Interviewer: The target is ribosome hibernation promoting factor from Coxiella.

Its sequence: MHIQMTGQGVDISPALRELTEKKLHRIQPCRDEISNIHIIFHINKLKKIVDANVKLPGSTINAQAESDDMYKTVDLLMHKLETQLSKYKAKKGDHR

The starting antibody Fv: VH: QITLKESGPTLVKPTQTLTLTCTVSGFSVKDFDVHWIRQPPGKALEWLGVIKYDGDKNYNAAFMSRLTITKDNSKNQVVLTMNNMDPVDTATYYCARALPYESYLDYWGQGTLVTVSS VL: DIQMTQSPSSLSASVGDRVTITCKASQDVSDYLAWYQQKPGKAPKLLIYDAYYRETGVPDRFSGSGYGTDFTFTISSLQPEDIATYFCQQGYSTKWTFGQGTKLEIK

Structure prediction before any mutation:
Amino acid sequence: MHIQMTGQGVDISPALRELTEKKLHRIQPCRDEISNIHIIFHINKLKKIVDANVKLPGSTINAQAESDDMYKTVDLLMHKLETQLSKYKAKKGDHR
Amino acid sequence: QITLKESGPTLVKPTQTLTLTCTVSGFSVKDFDVHWIRQPPGKALEWLGVIKYDGDKNYNAAFMSRLTITKDNSKNQVVLTMNNMDPVDTATYYCARALPYESYLDYWGQGTLVTVSS
Amino acid sequence: DIQMTQSPSSLSASVGDRVTITCKASQDVSDYLAWYQQKPGKAPKLLIYDAYYRETGVPDRFSGSGYGTDFTFTISSLQPEDIATYFCQQGYSTKWTFGQGTKLEIK
């Protein structure tokens, strides 16, 4: 799993980078199938926004979260990613 | 490569002030939280307080009247000061690191035993 | 204050045994629960965070479970190097608290 992080108009502190990497590495759904994850940090007014682009075999998952605190936003984003990856895994295993 | 090391006196007389310095390497105290914990001989670990990455502080209420935690980002050091030491304060003192907003201590110093005795 | 009570306070087991240690919080701590190992004369080492997750480099034989007030730490197959004292810790409240520890010995 290859992780890229980009700050758009914001600096990514070493602690924010380490936290984000730690949380991404604990994601379980489709873990062995993920080739690339791109995380983008940005701010719009007072909103701390994190985007994720997750590359899977034949598919890409996008997620976004926002809050008033960048560290809190990372946690919210991980929740959304796990939910979307679980749905992807269920559809892939379900030949409906 | 990430290390924390406690330094200071190992013997303190009752009523004296204890000053311990935590020197860290492999990370910057401006980016991470540093906690102080102690362990009296044969007893449980006891959380003393934290100085956060942004300089905010929280102290255990039981020690709040005599405890001060400060830091110097340029020296990469965190300092514990505890006034009016008593023999019951005899313990091994640890500093430890946490990621901001996380609820666990991922790296610990080796600890330093402080004995409070006449 | 949130009190953390570990059981047992000490135990003795053989190599290969399954070992279980429990930790009970006096109030709900969600999953903000960590487990540490402390070998004699050494600093504590983080094993499990957020009740479930192994820290990097921690062997698979160590696991954690639980939510709210009741937590379990398991060593699936005890190894000789696992002689240590084990502690739980809650980080839910502003004042962090630790269990009293469980001393694990090999028969």
């Amino acid at each position: 799993m290859h992780i890229q992080m980009t700050g758009q108009g914001v600096d990514i502190s070493p602690a924010l980078r380490e936290l984000t990497e730690k949380k991404l590495h604990r994601i379980q759904p489709c873990r062995d199938e993920i080739s690339n994850i791109h995380i983008i940090f940005h701010i719009n007014k007072l909103k701390k926004i994190v985007d994720a682009n997750v590359k899977l075999p034949g598919s890409t998952i996008n997620a976004q979260a926002e809050s008033d605190d960048m560290y809190k936003t990372v946690d919210l984003l991980m929740h959304k990613l796990e939910t979307q990856l679980s749905k992807y895994k269920a559809k892939k295993g379900d030949h409906r | 490569q990430i290390t924390l090391k406690e330094s200071g006196p190992t013997l303190v007389k009752p009523t004296q002030t204890l000053t311990l310095t935590c020197t860290v390497s492999g990370f910057s105290v401006k980016d991470f939280d540093v906690h102080w914990i102690r362990q009296p001989p044969g007893k449980a670990l006891e959380w003393l307080g934290v100085i956060k990455y942004d300089g905010d502080k929280n102290y255990n209420a039981a020690f709040m009247s005599r405890l001060t935690i400060t830091k110097d980002n340029s020296k990469n050091q965190v300092v514990l000061t505890m006034n009016n030491m008593d023999p019951v304060d005899t313990a091994t003192y640890y500093c430890a690191r946490a990621l901001p907003y996380e609820s666990y201590l991922d790296y610990w110093g080796q600890g330093t035993l402080v004995t409070v005795s006449s | 204050d949130i009190q953390m009570t570990q059981s047992p306070s000490s135990l003795s087991a053989s190599v290969g045994d399954r070992v279980t240690i429990t930790c009970k919080a006096s109030q709900d701590v969600s999953d903000y629960l960590a487990w540490y190992q402390q070998k004699p004369g050494k600093a504590p080492k983080l094993l499990i965070y957020d009740a479930y997750y192994r820290e990097t480099g921690v062997p698979d034989r160590f696991s954690g479970s639980g939510y709210g007030t009741d937590f379990t730490f398991t060593i699936s197959s005890l190894q000789p190097e696992d002689i240590a004292t084990y502690f739980c810790q809650q980080g839910y409240s502003t004042k962090w608290t630790f269990g009293q520890g469980t001393k694990l010995e090999i028969k």

Designer: Every structure and binding outcome discussed here is a computational prediction, not a measurement.

Interviewer: With H: and L: marking the antibody's heavy and light chains, each numbered sequentially, what does H:Leu99Gly do in CDR-H3?

Designer: It is predicted to be strongly deleterious. The leucine rests against Glu18 and Leu19 on a target helix, whereas the glycine mutant has no reliable placement on the target. Removing the side chain probably costs hydrophobic packing and may loosen the loop. The starting design remains the parent sequence, against which the next mutant is judged.

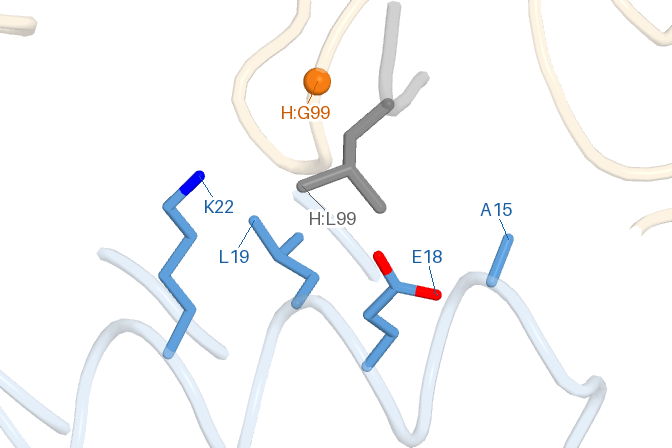
H:Leu99Gly overlaid on the parent's pose near target Ala15, Glu18, Leu19 and Lys22, with the old side chain gray, the new residue orange and target residues blue. In every panel, a dashed line is a polar contact in that particular model; the text follows the consensus of the predictions, so the two can differ.

Interviewer: What about H:Leu99Phe?

Designer: This mutation is predicted to be beneficial. Phenylalanine meets the same target residues, Glu18 and Leu19, although neighboring H:Pro100 loses contact with target Ala15. The broad ring may cover Leu19 and the nonpolar stem of Glu18 more fully than leucine does. H:Phe99 enters the parent sequence.

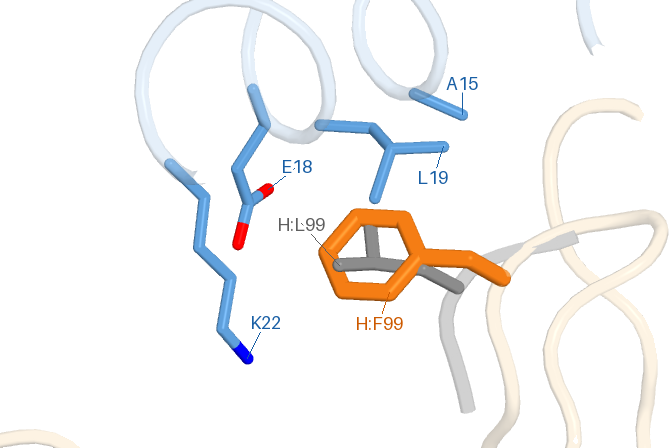
H:Leu99Phe beside target Ala15, Glu18, Leu19 and Lys22.

Interviewer: Further along CDR-H3, how does H:Tyr101Ser fare?

Designer: It is predicted to be strongly beneficial. The tyrosine lies against target Asp69 and Tyr71 and hydrogen-bonds to Asp69, a loop residue. Serine keeps a hydrogen bond to Asp69 but gives up the packing, and H:Tyr104 loses its hydrogen bond to target Lys22. Those losses don't explain the gain, though a small hydroxyl side chain may reach the carboxylate with less crowding. The parent sequence now carries H:Phe99 and H:Ser101.

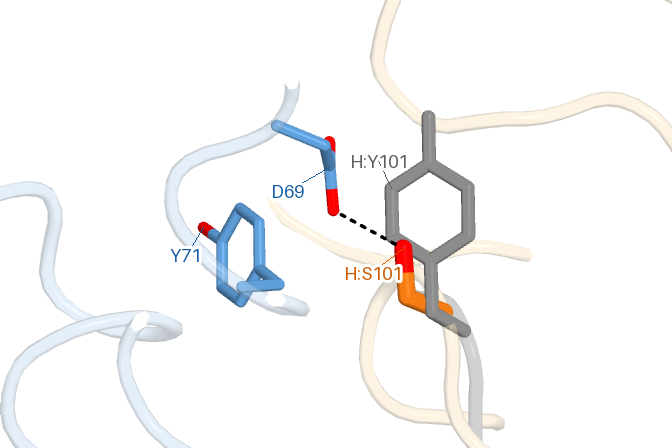
H:Tyr101Ser with target Asp69 and Tyr71.

Interviewer: And H:Ser103Ala, in the same loop?

Designer: That one is predicted to be neutral. Neither serine nor alanine makes a consistent contact with the target, which suggests the hydroxyl matters little here. The parent sequence keeps serine.

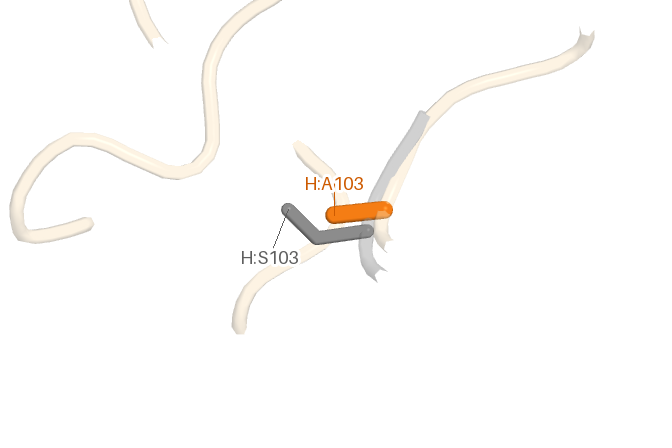
H:Ser103Ala, with no target residue near enough to be drawn.

Interviewer: In CDR-H1, what happens with H:Phe32Pro?

Designer: The prediction is strongly deleterious. Phenylalanine sits against target Ala15, which proline only grazes. H:Asp31 also loses contact with target Pro14, and a new hydrogen bond from H:Tyr53 to target Asp69 does not compensate. Proline both removes the aromatic surface and restricts the backbone, so either effect could be responsible. H:Phe32 stays.

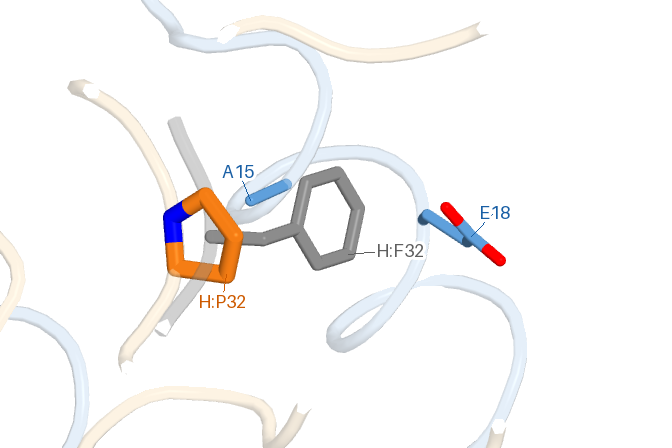
H:Phe32Pro near target Ala15 and Glu18.

Interviewer: Back in CDR-H3, what is the effect of H:Phe99Asp?

Designer: Aspartate is predicted to be strongly deleterious. The parent's ring lies across target Glu18 and Leu19, but this mutant has no dependable bound arrangement. A likely reason is that a carboxylate would repel Glu18 and be poorly solvated against Leu19. The parent sequence is unchanged.

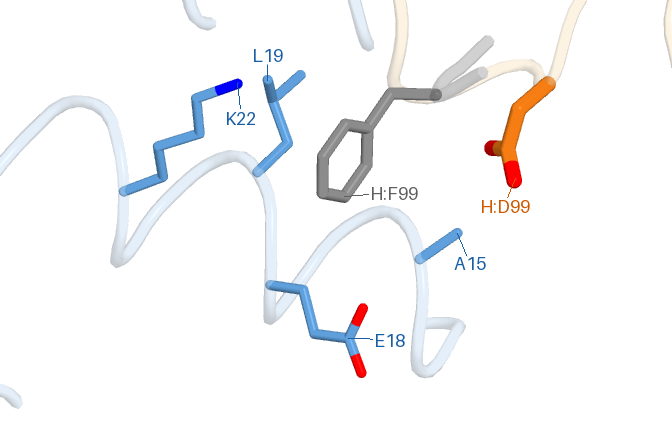
H:Phe99Asp with target Ala15, Glu18, Leu19 and Lys22.

Interviewer: How about H:Tyr104Arg, also in CDR-H3?

Designer: It is predicted to be strongly deleterious. In the parent, tyrosine only brushes target Leu19 and Lys22, and arginine keeps just a faint contact with Leu19. The clearer losses are elsewhere: the salt bridge from H:Arg97 to target Glu18, and the contact of framework residue L:Tyr49 with target Lys22. Tyrosine may help organize these neighbors, and a positive charge near Lys22 may unsettle them. H:Tyr104 is retained.

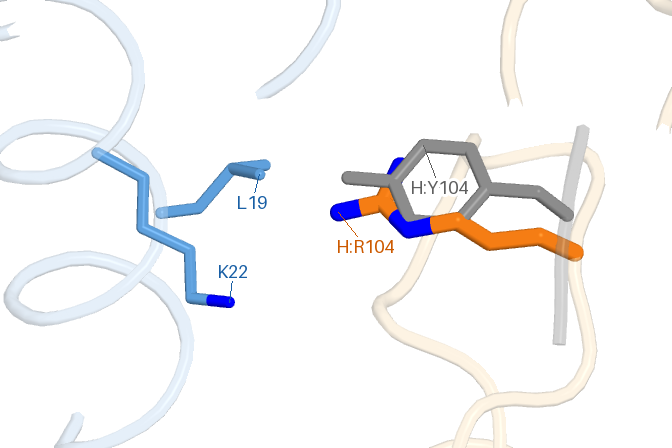
H:Tyr104Arg beside target Leu19 and Lys22.

Interviewer: What does H:Phe99Val give?

Designer: A strongly deleterious effect is predicted. Valine still reaches target Leu19 but no longer Glu18. H:Phe32 picks up a contact with Glu18 and H:Tyr104 hydrogen-bonds to target Lys22, yet neither rescues the mutant. Hydrophobicity alone seems insufficient, since short, beta-branched valine lacks the reach of leucine or phenylalanine. The parent sequence keeps the ring.

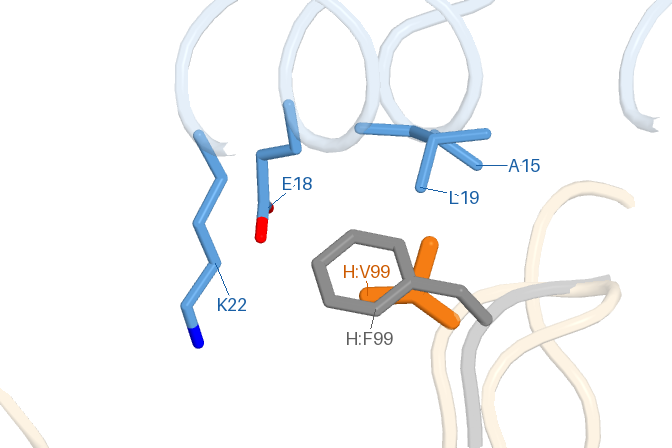
H:Phe99Val near target Ala15, Glu18, Leu19 and Lys22.

Interviewer: Turning to CDR-L2, what about L:Glu55Tyr?

Designer: This mutation is predicted to be deleterious. Glutamate forms a salt bridge with target Lys22, while uncharged tyrosine hardly meets it. The bridge from H:Arg97 to target Glu18 and the contact of H:Asp31 with target Pro14 also disappear. H:Tyr53 gains contact with target Tyr71, and H:Phe99 with Lys22, but the added packing apparently cannot replace the charge pairs. L:Glu55 stays.

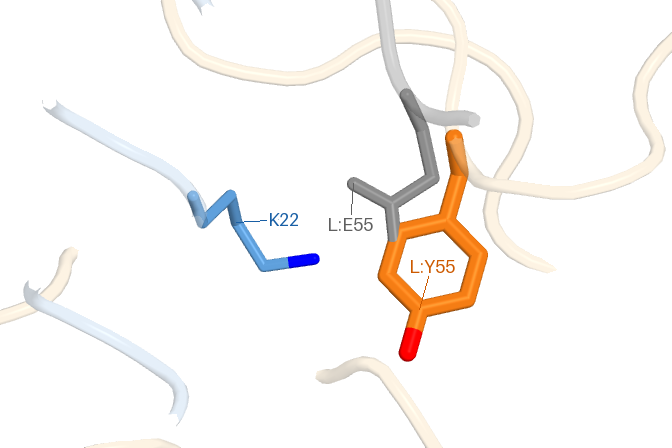
L:Glu55Tyr with target Lys22.

Interviewer: How does H:Asp31Glu fare in CDR-H1?

Designer: It is predicted to be strongly deleterious. Aspartate and glutamate carry the same charge and both rest against target Pro14, so the contacts don't explain the result. A chemically conservative mutation is not necessarily a harmless one. Aspartate remains in the parent sequence.

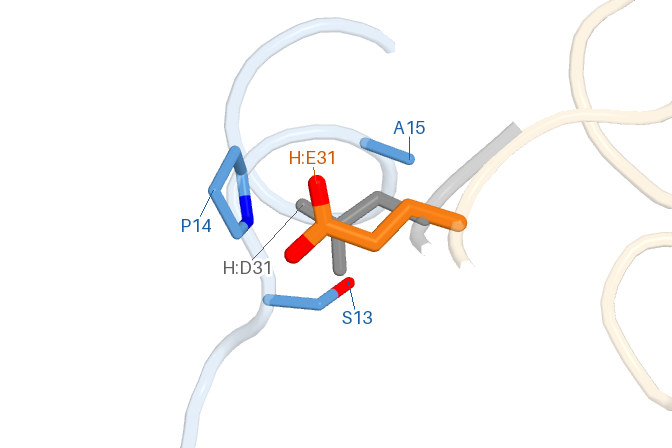
H:Asp31Glu beside target Ser13, Pro14 and Ala15.

Interviewer: And H:Tyr104Glu?

Designer: Glutamate here is predicted to be deleterious. The tyrosine's light contacts with target Leu19 and Lys22 vanish, and glutamate finds no lasting target partner, even with that lysine nearby. H:Arg97 again loses its salt bridge to target Glu18. Because either charge at this position brings that loss, I infer that the uncharged ring supports its surroundings. Tyrosine is kept.

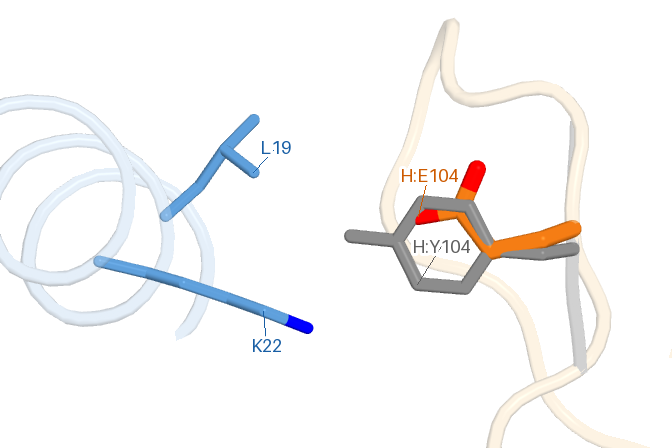
H:Tyr104Glu near target Leu19 and Lys22.

Interviewer: What is the outcome for L:Glu55Phe?

Designer: It is predicted to be deleterious. As with tyrosine, the salt bridge to target Lys22 gives way to a glancing contact. H:Tyr53 gains target Tyr71, while H:Asp31 loses target Pro14 and H:Arg97 loses its bridge to target Glu18. The rings behave alike with or without a hydroxyl, pointing to the missing negative charge or the added bulk. The parent sequence retains glutamate.

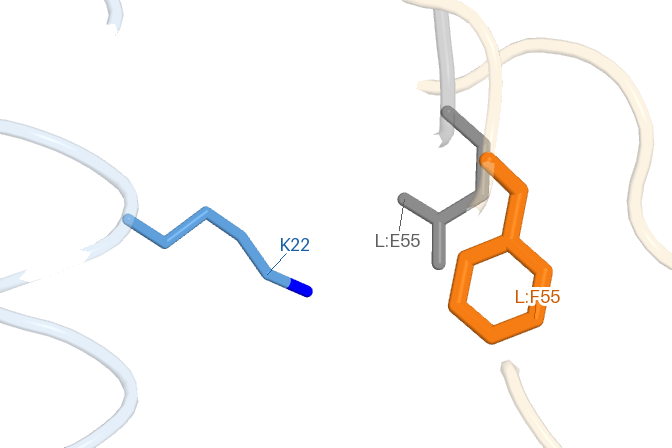
L:Glu55Phe beside target Lys22.

Interviewer: What happens with H:Phe99Arg?

Designer: Arginine is predicted to be strongly deleterious. In place of the ring's fit against target Glu18 and Leu19, there is no trustworthy model of the complex. Arginine has the length and could in principle pair with Glu18, so the result suggests that this spot calls for nonpolar surface more than a complementary charge. H:Phe99 stays.

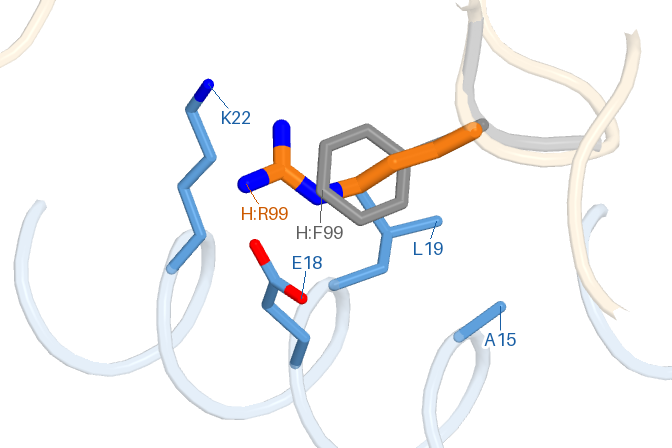
H:Phe99Arg overlaid on the parent's pose, with target Ala15, Glu18, Leu19 and Lys22.

Interviewer: How about H:Ser101Met?

Designer: The mutation is predicted to be deleterious. Methionine trades the hydrogen bond to target Asp69 for contact with target Tyr71. Both methionine and tyrosine reach Tyr71 and both trail serine, so the preference seems to be for a small hydrogen-bond donor. Serine remains.

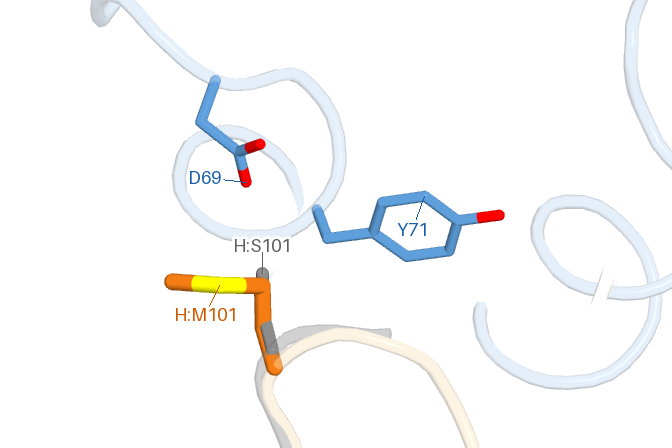
H:Ser101Met near target Asp69 and Tyr71.

Interviewer: At the adjacent CDR-H3 position, what does H:Glu102Gln do?

Designer: It is predicted to be beneficial. Glutamate lies against target Leu19 and forms a salt bridge with target Lys23. Glutamine keeps the Leu19 contact and hydrogen-bonds to both Lys23 and target Asp75. An amide can donate as well as accept hydrogen bonds, which probably suits this mixed-charge patch better than a carboxylate does. Nearby, H:Phe99 and H:Tyr104 settle against target Lys22, and H:Ser101 against target Lys72. H:Gln102 joins the parent sequence.

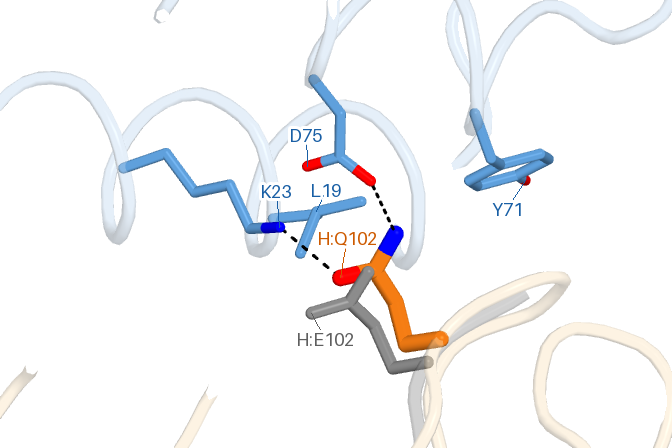
H:Glu102Gln with target Leu19, Lys23, Tyr71 and Asp75.

Interviewer: Which design comes out best overall?

Designer: The one combining H:Leu99Phe, H:Tyr101Ser and H:Glu102Gln. Together they are predicted to be strongly beneficial relative to the start, and the interface is modelled with confidence.

Its sequence: VH: QITLKESGPTLVKPTQTLTLTCTVSGFSVKDFDVHWIRQPPGKALEWLGVIKYDGDKNYNAAFMSRLTITKDNSKNQVVLTMNNMDPVDTATYYCARAFPSQSYLDYWGQGTLVTVSS VL: DIQMTQSPSSLSASVGDRVTITCKASQDVSDYLAWYQQKPGKAPKLLIYDAYYRETGVPDRFSGSGYGTDFTFTISSLQPEDIATYFCQQGYSTKWTFGQGTKLEIK

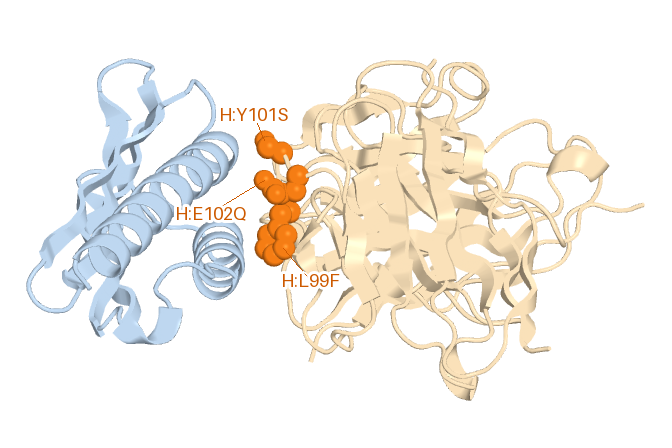
The whole final complex, with the target pale blue, the antibody pale orange and side chains that differ from the start as orange spheres.

Interviewer: So what does this target want from a binder?

Designer: In CDR-H3, the predictions favor a large hydrophobic side chain at H:99, best of those tried being phenylalanine, over target Glu18, Leu19 and Lys22. They favor a small hydrogen-bond donor at H:101 for target Asp69, and a neutral amide at H:102 between target Lys23 and Asp75.

Around that core, they favor keeping H:Asp31 and H:Phe32 against target Pro14 and Ala15, the ring of H:Tyr104, and the salt bridge from L:Glu55 to target Lys22. The final model also pairs H:Arg97 with target Glu18 and L:Asp50 with target Lys23 and Arg26, though no mutant changes either antibody residue.

The predictions argue against short or charged residues at H:99, bulk at H:101, either charge at H:104, proline at H:32, the longer acid at H:31 and aromatic rings at L:55.